The target is a DUF6555 family protein from Pseudomonas sp. HR96.

Target sequence: MSKKLYIISYHLHGQPKQFPIHTDQPLTESEAWHWAACDVGVARIPKSTRDKFEKMTKQTAGRFGITDVGYQVR

Starting antibody Fv, with the heavy and light chains each numbered sequentially: VH: QVQLVESGGGLIQPGGSLRLSCAVSGFTFSSAAMTWVRQAPGKGLEWVSVIFKSGLVLYADSVVGRFTISRDNSKNTLYLQMNSLRAEDTAVYYCASNVDPGLSPAYLEYWGQGTLVTVSS VL: DIQMTQSPSTLSASVGDRVTITCRASQSISDDLAWYQQKPGKAPKLLIYDASSLQSGVPSRFSGSGSGTEFTLTISSLQPDDFATYYCQQAYDLGSVTFGQGTKVDIK

Predicted structure:
């Protein structure tokens, strides 16, 4: 079992935030923005691998004050 | 067993202030999105404000600048500070919650029974 | 703001009737719609989310359909417990959540 730990970082209204996630697959930029929105609480957590991520663009997330999303594998 | 219990309603003159509380039990409060919804007597539902688990808050245009939503996760309590009250703020105020992280936080799964705020001269 | 318009505003029906209530959004909201039931003196109760998903504990005679701008709530065989006011709610714009004006279902 080859799960990886990612640390996702972002700013919420300019305040730095970070949190961990575990995943079997490499994280994409789009997924990182969605996970940041989930951490803020404005997006739902996908229920399964068939439950697709909602598209979370920089523009959409920015309306909630989410900026500077990044991620780093550990 | 989920319970949401509002308190702090009453009769107040225009321009006055009230603070509403909503005591919560039966789910992990710190993970929930918490919402105030109001209903004027004989009228429909009007969304007022939400606070997300991150502390991000959003307000209806009708109350922005006058109302402040907040939460105290150590007390499992949601608050609504209402300042500069007007006659049109007269309503039953419900607290409501989104608990299932797989649902949109706008879907209100659990509701309290409401507290009446009357703004009258 | 996204305006939600329900029709009819009121209806009279008998036990056993099929009841249909409609909700129209002023712009597309995808399937981001909920239905609530409210009885006099009580808080609303969530019935349907995501336009057609039945909330746990809600009788199967309730169903929802639609997407985009037009949505329906159907009660397949009205029961005495179903006389209430019904509200739709868009969940598309989290910064300006809006409800329909309500549909009251009265006994004929």
């Amino acid at each position: 079992m080859s799960k990886k730990l990612y640390i996702i970082s972002y700013h919420l209204h300019g305040q730095p935030k970070q949190f961990p996630i575990h995943t079997d697959q490499p994280l994409t930029e789009s997924e990182a923005w969605h996970w940041a929105a989930c951490d803020v609480g404005v997006a739902r957590i996908p229920k399964s691998t068939r439950d697709k991520f909602e598209k979370m663009t920089k523009q959409t997330a920015g309306r909630f004050g989410i900026t500077d999303v990044g991620y780093q594998v550990r | 067993q989920v319970q949401l219990v509002e308190s702090g309603g009453g009769l107040i003159q225009p321009g006055g202030s009230l603070r509403l509380s909503c005591a919560v039990s039966g789910f992990t409060f710190s993970s929930a999105a918490m919402t105030w919804v109001r209903q004027a007597p004989g009228k429909g539902l009007e969304w007022v404000s939400v606070i997300f688990k991150s502390g991000l808050v959003l307000y209806a245009d009708s109350v922005v600048g006058r109302f402040t939503i907040s939460r105290d996760n150590s007390k499992n309590t949601l608050y609504l500070q209402m300042n500069s009250l007007r006659a049109e703020d007269t309503a039953v105020y419900y607290c409501a919650s989104n608990v299932d992280p797989g649902l949109s936080p706008a879907y209100l799964e659990y509701w309290g029974q409401g507290t009446l705020v009357t703004v009258s001269s | 703001d996204i305006q939600m318009t329900q029709s009819p505003s009121t209806l009279s029906a008998s036990v056993g009737d099929r009841v249909t209530i409609t909700c129209r959004a002023s712009q597309s909201i995808s399937d981001d719609l909920a239905w609530y039931q409210q009885k006099p003196g009580k808080a609303p109760k969530l019935l349907i989310y995501d336009a057609s998903s039945l909330q746990s504990g809600v009788p199967s005679r309730f169903s929802g359909s639609g997407s985009g701008t037009e949505f329906t709530l159907t009660i397949s065989s009205l029961q005495p417990d179903d006389f209430a006011t019904y509200y739709c709610q868009q969940a598309y714009d989290l910064g300006s959540v809006t409800f329909g004006q309500g549909t009251k279902v009265d006994i004929k």

All structures here were computed, and every effect on binding is a prediction drawn from a modelled interface rather than a measurement.

## Round 1: heavy Gly102

The first change was heavy G102Y, in CDR-H3, where glycine only grazed target Arg44, Ile45 and Lys47. Predicted affinity rose, and this design became the current lead.

Tyr102 lay against target Ile45 and Lys47, while heavy Ser54 gained a backbone-to-backbone hydrogen bond with target Val40. The ring probably helped by covering nonpolar surface that glycine could not reach, including the hydrocarbon stem of the lysine.

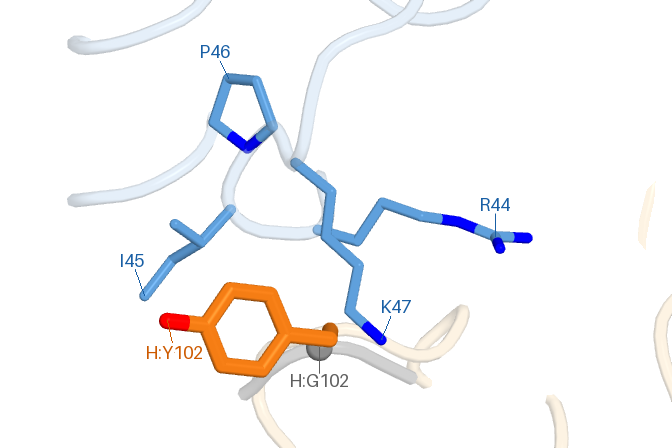
Heavy G102Y beside target Arg44, Ile45, Pro46 and Lys47, with the old side chain gray, the new one orange and target residues blue, as in all the close-ups. These views use one predicted model apiece and draw its polar contacts as dashes; the description keeps to bonds found in a majority of the models.

## Round 2: heavy Ser54, Ser104 and Tyr107

Heavy S54V, S104N and Y107F were made together. Ser54, in CDR-H2, rested against target Val40 and hydrogen-bonded to its backbone, while Ser104 and Tyr107, in CDR-H3, merely brushed target Arg44. By the model, this design was much less likely to bind.

Val54 touched target Leu12 and Val40 but made none of serine's hydrogen bonds. Asn104 stayed marginal, Phe107 had no stable contact, and heavy Lys53 left target Gly41. The missing hydrogen bonds were a plausible cause, though the changes could not be separated.

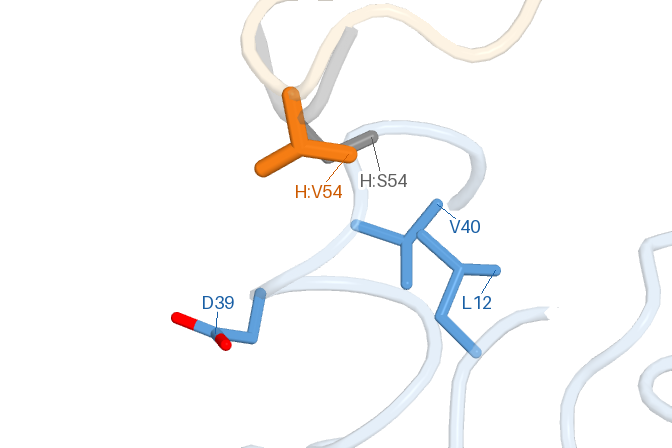
Heavy S54V with target Leu12, Asp39 and Val40.

## Round 3: heavy Phe52

Heavy F52L replaced a CDR-H2 ring that lay across target Gly41 and Val42. Predicted affinity fell sharply.

Leucine reached the same target residues, but other contacts gave way: heavy Lys53 lost target Gly41, heavy Pro105 lost target Val42, and heavy Ser54 lost its backbone-to-backbone bond with target Val40. A glycine leaves the backbone exposed, and a flat ring probably covered that surface, and supported its neighbours, better than a branched side chain.

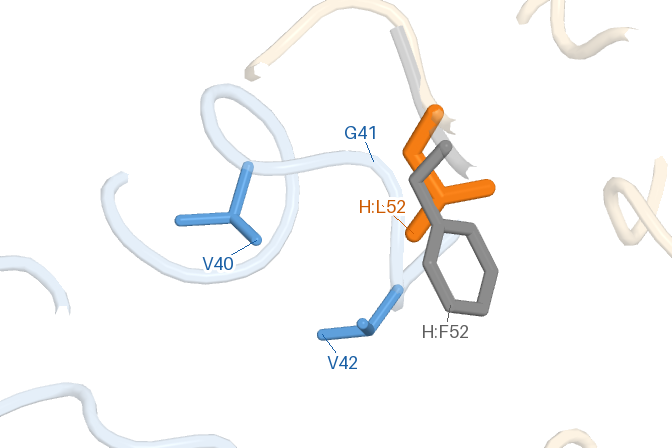
Heavy F52L with target Val40, Gly41 and Val42.

## Round 4: heavy Ser54

Heavy S54N exchanged the serine bonded to the backbone of target Val40 for a larger polar residue. The result was a large drop in predicted affinity.

Asn54 still touched Val40, but its hydrogen bonds went to target Tyr10 and Asp39. New bonds evidently did not make up for the old ones. Since valine had also lost them, the position seemed to need a small hydroxyl side chain that let the backbones approach closely.

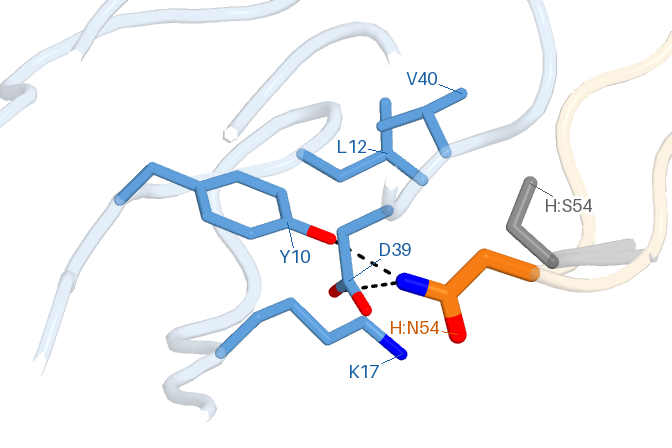
Heavy S54N with target Tyr10, Leu12, Lys17, Asp39 and Val40.

## Round 5: heavy Leu58

In CDR-H2, heavy L58F altered a leucine that leaned on Phe64, in a target helix. The model judged the variant less likely to bind than the current lead.

Phe58 kept that contact, but heavy Phe52, Lys53 and Leu56 lost target Gly41, Asp39 and Val40, respectively. Lys53 picked up Val40, and light Asp32 came near the similarly charged target Glu54. The bulkier ring may have shifted the way the loop sat.

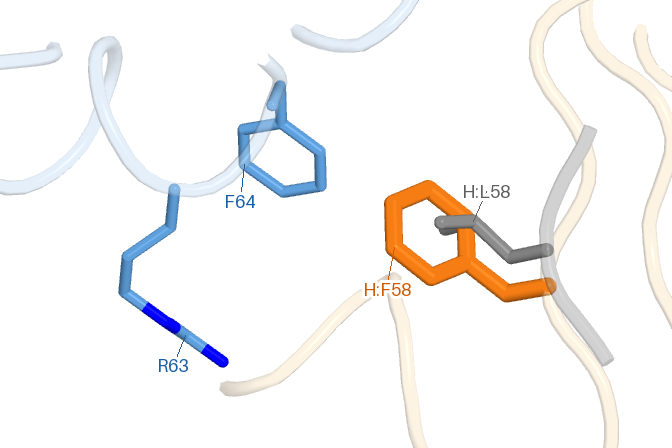
Heavy L58F with target Arg63 and Phe64.

## Round 6: light Leu94

Light L94N changed a CDR-L3 leucine nestled against target Val42 and Phe64. Predicted affinity fell.

Asn94 hydrogen-bonded to the backbone of Val42 but gave up the nonpolar contacts with both residues. An amide must shed water to enter an interface, and the new bond probably repaid too little for that cost and the lost packing.

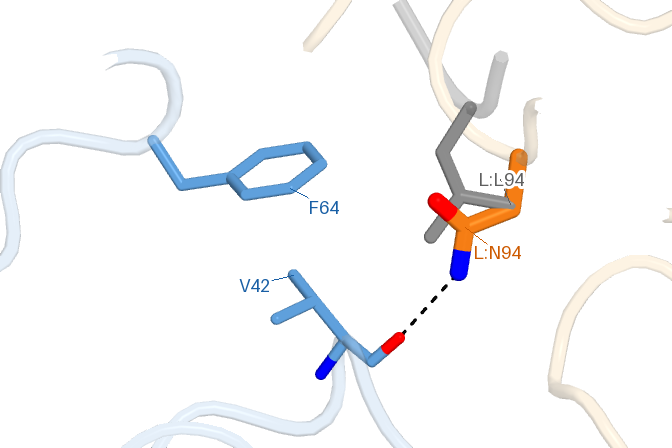
Light L94N with target Val42 and Phe64.

## Round 7: light Asp32

Light D32R reversed the charge of a CDR-L1 aspartate that formed a salt bridge with target Lys55. Binding became less likely, according to the model.

The bridge was gone, Arg32 sat close to target Arg44, and light Leu94 lost target Phe64. Repulsion between the arginines was a likely contributor, since this position faced basic target side chains.

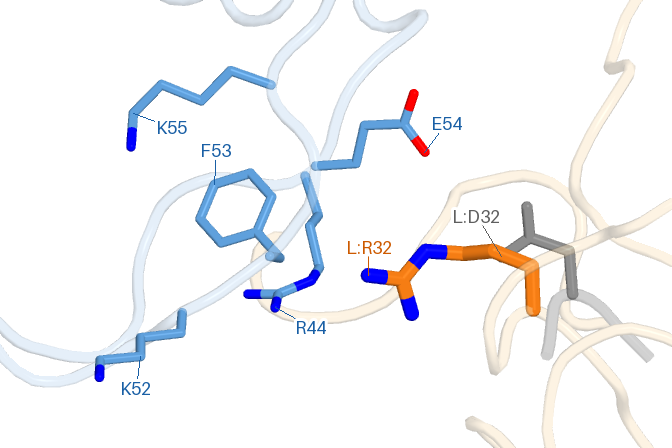
Light D32R with target Arg44, Lys52, Phe53, Glu54 and Lys55.

## Round 8: light Gly95

Light G95L added a side chain at a CDR-L3 position that had no consistent contact with the target. Predicted affinity went up, making this design, which also carried heavy Tyr102, the current lead.

Leu95 settled against target Arg63 and Phe64, and light Asp32 gained a salt bridge with target Arg44. The leucine probably extended the nonpolar cluster that heavy Leu56, heavy Leu58 and light Leu94 already formed around Phe64.

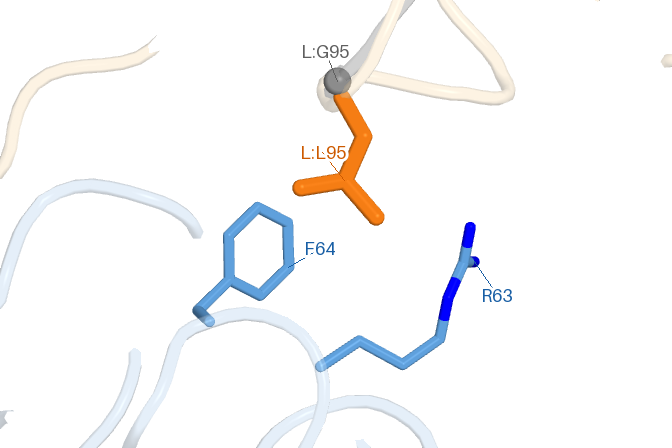
Light G95L with target Arg63 and Phe64.

## Round 9: heavy Phe52, Leu58 and Leu103

This round combined heavy F52M, L58R and L103R. Phe52 covered target Gly41 and Val42, Leu58 met target Phe64, and Leu103, in CDR-H3, skimmed target Arg44. The combination was far less likely to bind, by the model.

Met52 retained only Gly41, while Arg58 and Arg103 scarcely reached target Phe64 and Ile45, respectively. Heavy Lys53 lost target Asp39 and Gly41, and heavy Ser54 lost its backbone-to-backbone bond. Thinner nonpolar packing probably mattered, but no single change could be blamed.

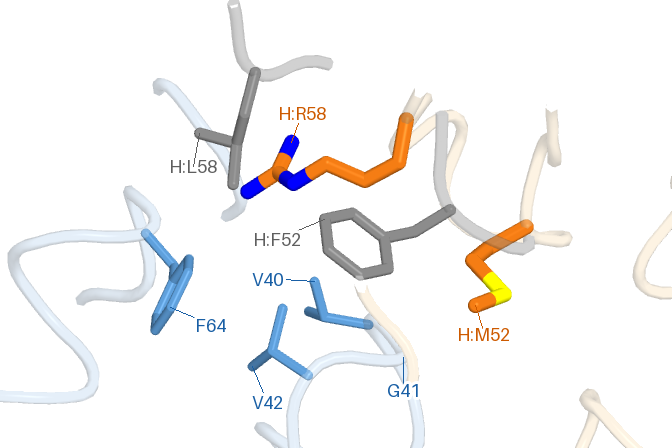
Heavy F52M and L58R with target Val40, Gly41, Val42 and Phe64.

## Round 10: heavy Phe52

Heavy F52R put a charged side chain in place of the ring over target Gly41 and Val42. Predicted affinity dropped steeply.

The model could not place this complex with confidence, so no new contacts could be read from it. Burying a charge against an uncharged patch would be costly, and the leucine and methionine variants were also consistent with a need for the ring's shape.

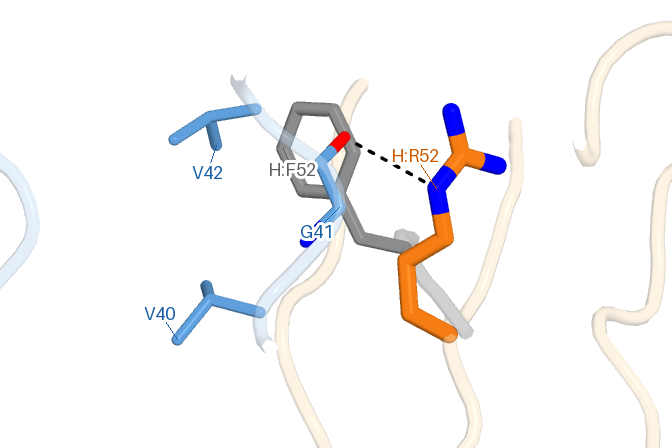
Heavy F52R with target Val40, Gly41 and Val42.

## Round 11: heavy Ser104

Heavy S104T added a methyl group to a serine in only glancing contact with target Arg44. Predicted affinity was essentially unchanged, and the current lead was kept.

Thr104 was just as marginal a neighbour of Arg44. At the rim of the interface, the extra methyl apparently had little to cover or collide with.

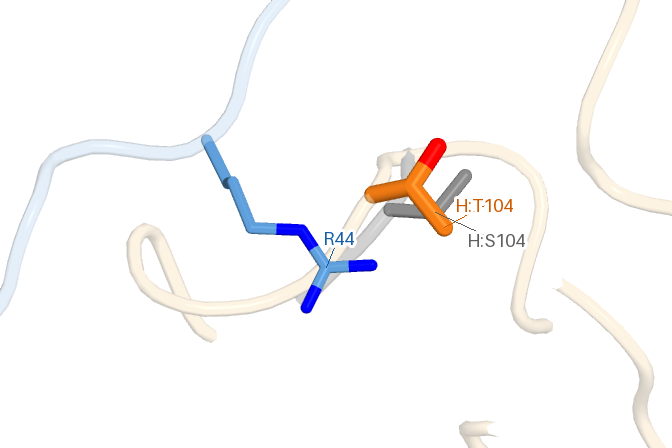
Heavy S104T with target Arg44.

## Round 12: heavy Leu56

Heavy L56Q altered a CDR-H2 leucine tucked among target Leu12, His13, Val40 and Phe64. The model rated binding much less likely.

Gln56 hydrogen-bonded to His13 and kept Phe64, but left Leu12 and Val40. Heavy Phe52 traded target Gly41 for Phe64, heavy Lys53 lost target Asp39, and light Asp32 lost its bridge to target Arg44. As at light 94, a polar group seemed a poor exchange for leucine in largely nonpolar surroundings.

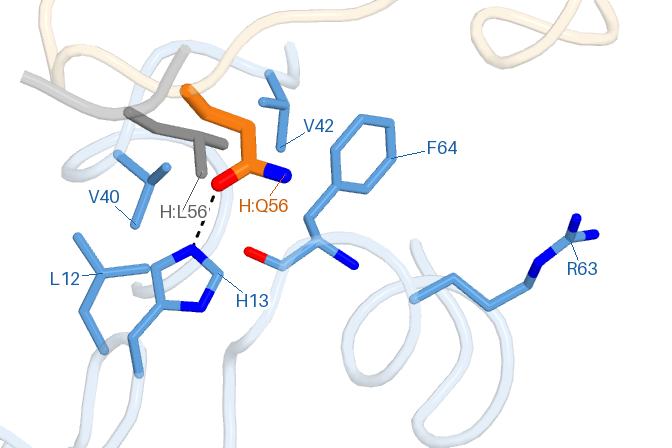
Heavy L56Q with target Leu12, His13, Val40, Val42, Arg63 and Phe64.

## Round 13: heavy Lys53 and Pro101, light Leu94

Heavy K53Y, heavy P101M and light L94I were tested together. Lys53 hydrogen-bonded to the backbone of target Cys38 and ran along Asp39, Val40 and Gly41. Pro101 touched target Ile45 and shared a backbone hydrogen bond with it, and Leu94 contacted target Val42 and Phe64. Predicted affinity fell a long way.

The new residues kept these contacts, except that Tyr53 missed Asp39. Heavy Ser54 also lost its backbone-to-backbone bond with target Val40. Such modest differences did not clearly explain so large a fall, and no change was isolated.

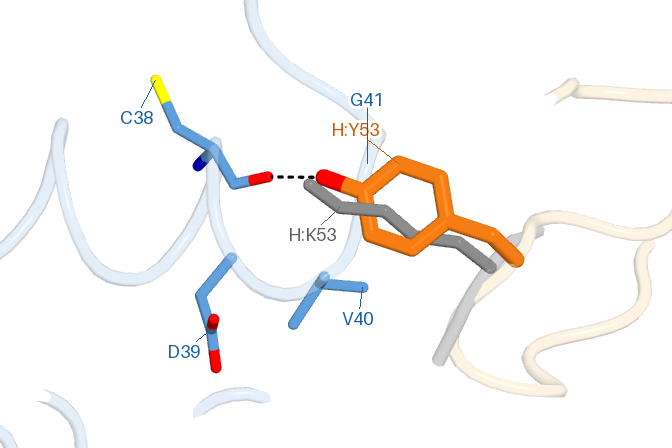
Heavy K53Y with target Cys38, Asp39, Val40 and Gly41.

## Round 14: heavy Leu58

With heavy L58H, the leucine beside target Phe64 became a polar ring. This design was less likely to bind, by the model.

His58 found no lasting contact. Heavy Phe52 lost target Gly41, heavy Leu56 lost target Val40, and the bridge from light Asp32 to target Arg44 broke. Phenylalanine had disturbed the same Gly41 and Val40 contacts, suggesting that leucine's shape mattered as well as its nonpolar character.

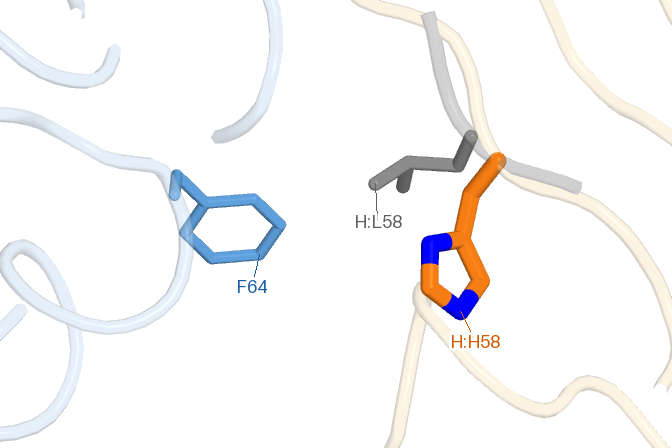
Heavy L58H with target Phe64.

## Round 15: heavy Ser104, light Asp32 and Tyr92

The changes were heavy S104N, light D32E and light Y92R. Ser104 brushed target Arg44, Asp32 formed a salt bridge with it, and Tyr92, in CDR-L3, lightly touched target Glu54. Predicted affinity rose, and all three were carried into the current lead.

Arg92 formed a salt bridge with Glu54, and heavy Pro105 gained target Ala43. Asn104 remained peripheral, Glu32 had no stable partner, and light Asp50 lost its own bridge to Arg44. The new charge pair was a plausible source of the gain, but the credit belonged to the set as a whole.

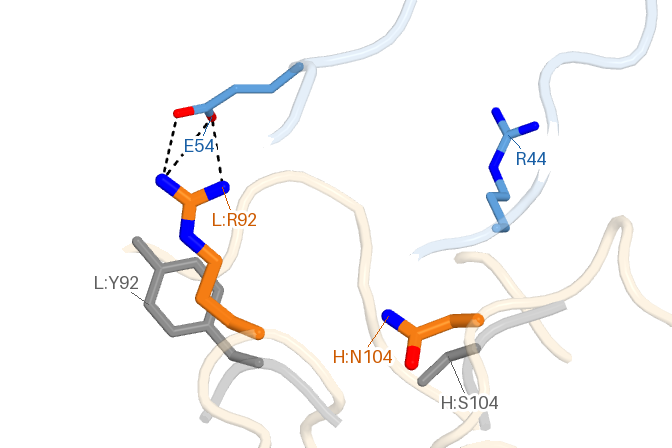
Light Y92R and heavy S104N with target Arg44 and Glu54.

## Round 16: heavy Pro105

Heavy P105L replaced a CDR-H3 proline that sat against target Val42 and Ala43. A large fall in predicted affinity followed.

Leu105 touched a longer stretch of the target, from Gly41 through Arg44, but light Leu94 lost target Val42. Broader contact did not mean a better fit: leucine may have crowded its neighbour, and the loop may have depended on proline's rigidity.

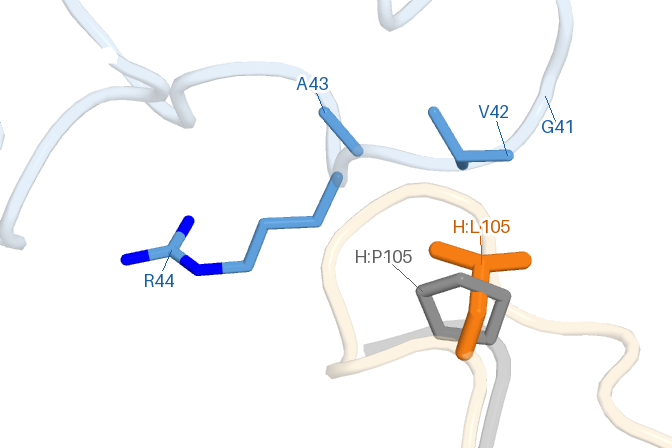
Heavy P105L with target Gly41, Val42, Ala43 and Arg44.

## Round 17: heavy Tyr102

Heavy Y102H substituted a smaller ring for the tyrosine lying along target Ile45, Pro46 and Lys47. Predicted affinity held about level, so tyrosine stayed.

His102 kept Ile45 and Lys47, lost Pro46, and hydrogen-bonded to the backbone of Ile45. The bond may have offset the reduced packing, with either ring covering surface that glycine had left open.

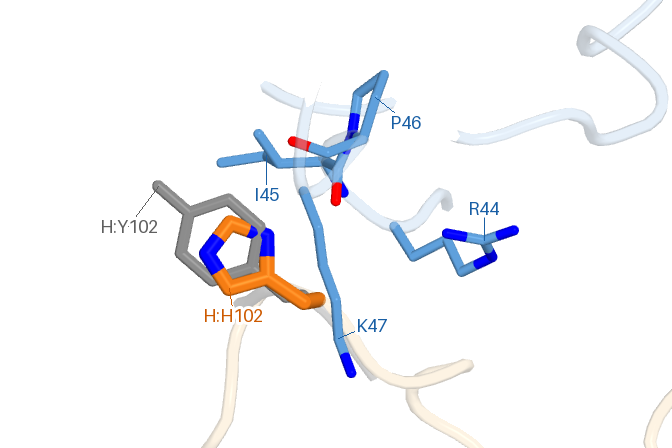
Heavy Y102H with target Arg44, Ile45, Pro46 and Lys47.

## The final design and the target's preferences

The best design came from round 15 and carried heavy G102Y and S104N with light D32E, Y92R and G95L. Its predicted affinity was far above that of the start, and its interface was modelled with confidence.

Final sequence: VH: QVQLVESGGGLIQPGGSLRLSCAVSGFTFSSAAMTWVRQAPGKGLEWVSVIFKSGLVLYADSVVGRFTISRDNSKNTLYLQMNSLRAEDTAVYYCASNVDPYLNPAYLEYWGQGTLVTVSS VL: DIQMTQSPSTLSASVGDRVTITCRASQSISDELAWYQQKPGKAPKLLIYDASSLQSGVPSRFSGSGSGTEFTLTISSLQPDDFATYYCQQARDLLSVTFGQGTKVDIK

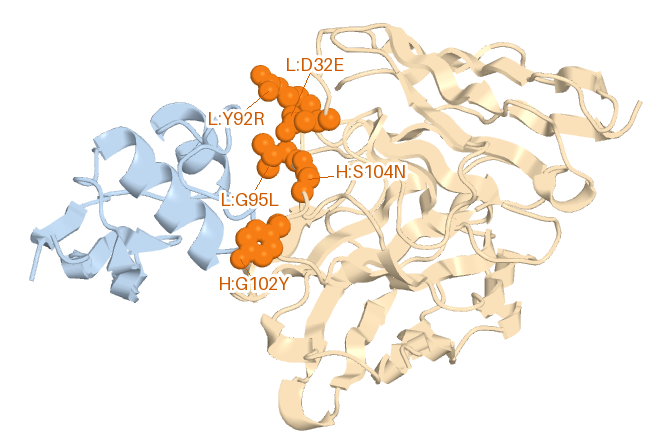
The final complex, with the target pale blue, the binder pale orange and side chains that differ from the start shown as orange spheres.

The predictions favored a close fit to the target stretch from Asp39 to Lys47. CDR-H2 held one end, with the flat ring of heavy Phe52 over target Gly41 and Val42, heavy Lys53 alongside, and the small heavy Ser54 bonded to the backbone of target Val40. CDR-H3 held the rest, with the compact heavy Pro105 against target Val42 and Ala43, heavy Pro101 bonded backbone to backbone with target Ile45, and a tyrosine or histidine ring at heavy 102.

Around target Phe64, the predictions favored leucines at heavy 56 and 58 and light 94 and 95. At the edge, heavy 104 tolerated small polar variation, and the best design paired light Arg92 with target Glu54, although that change was never tested alone.

The model disfavored replacing the heavy Phe52 ring, enlarging heavy Ser54 or Pro105, putting rings at heavy 58, and placing a positive charge at light 32. It also disfavored trading well-fitted leucines for polar residues, even ones that made a new hydrogen bond. The clearest predicted gains came from giving glycine positions a side chain that reached uncovered target surface while the central contacts stayed intact.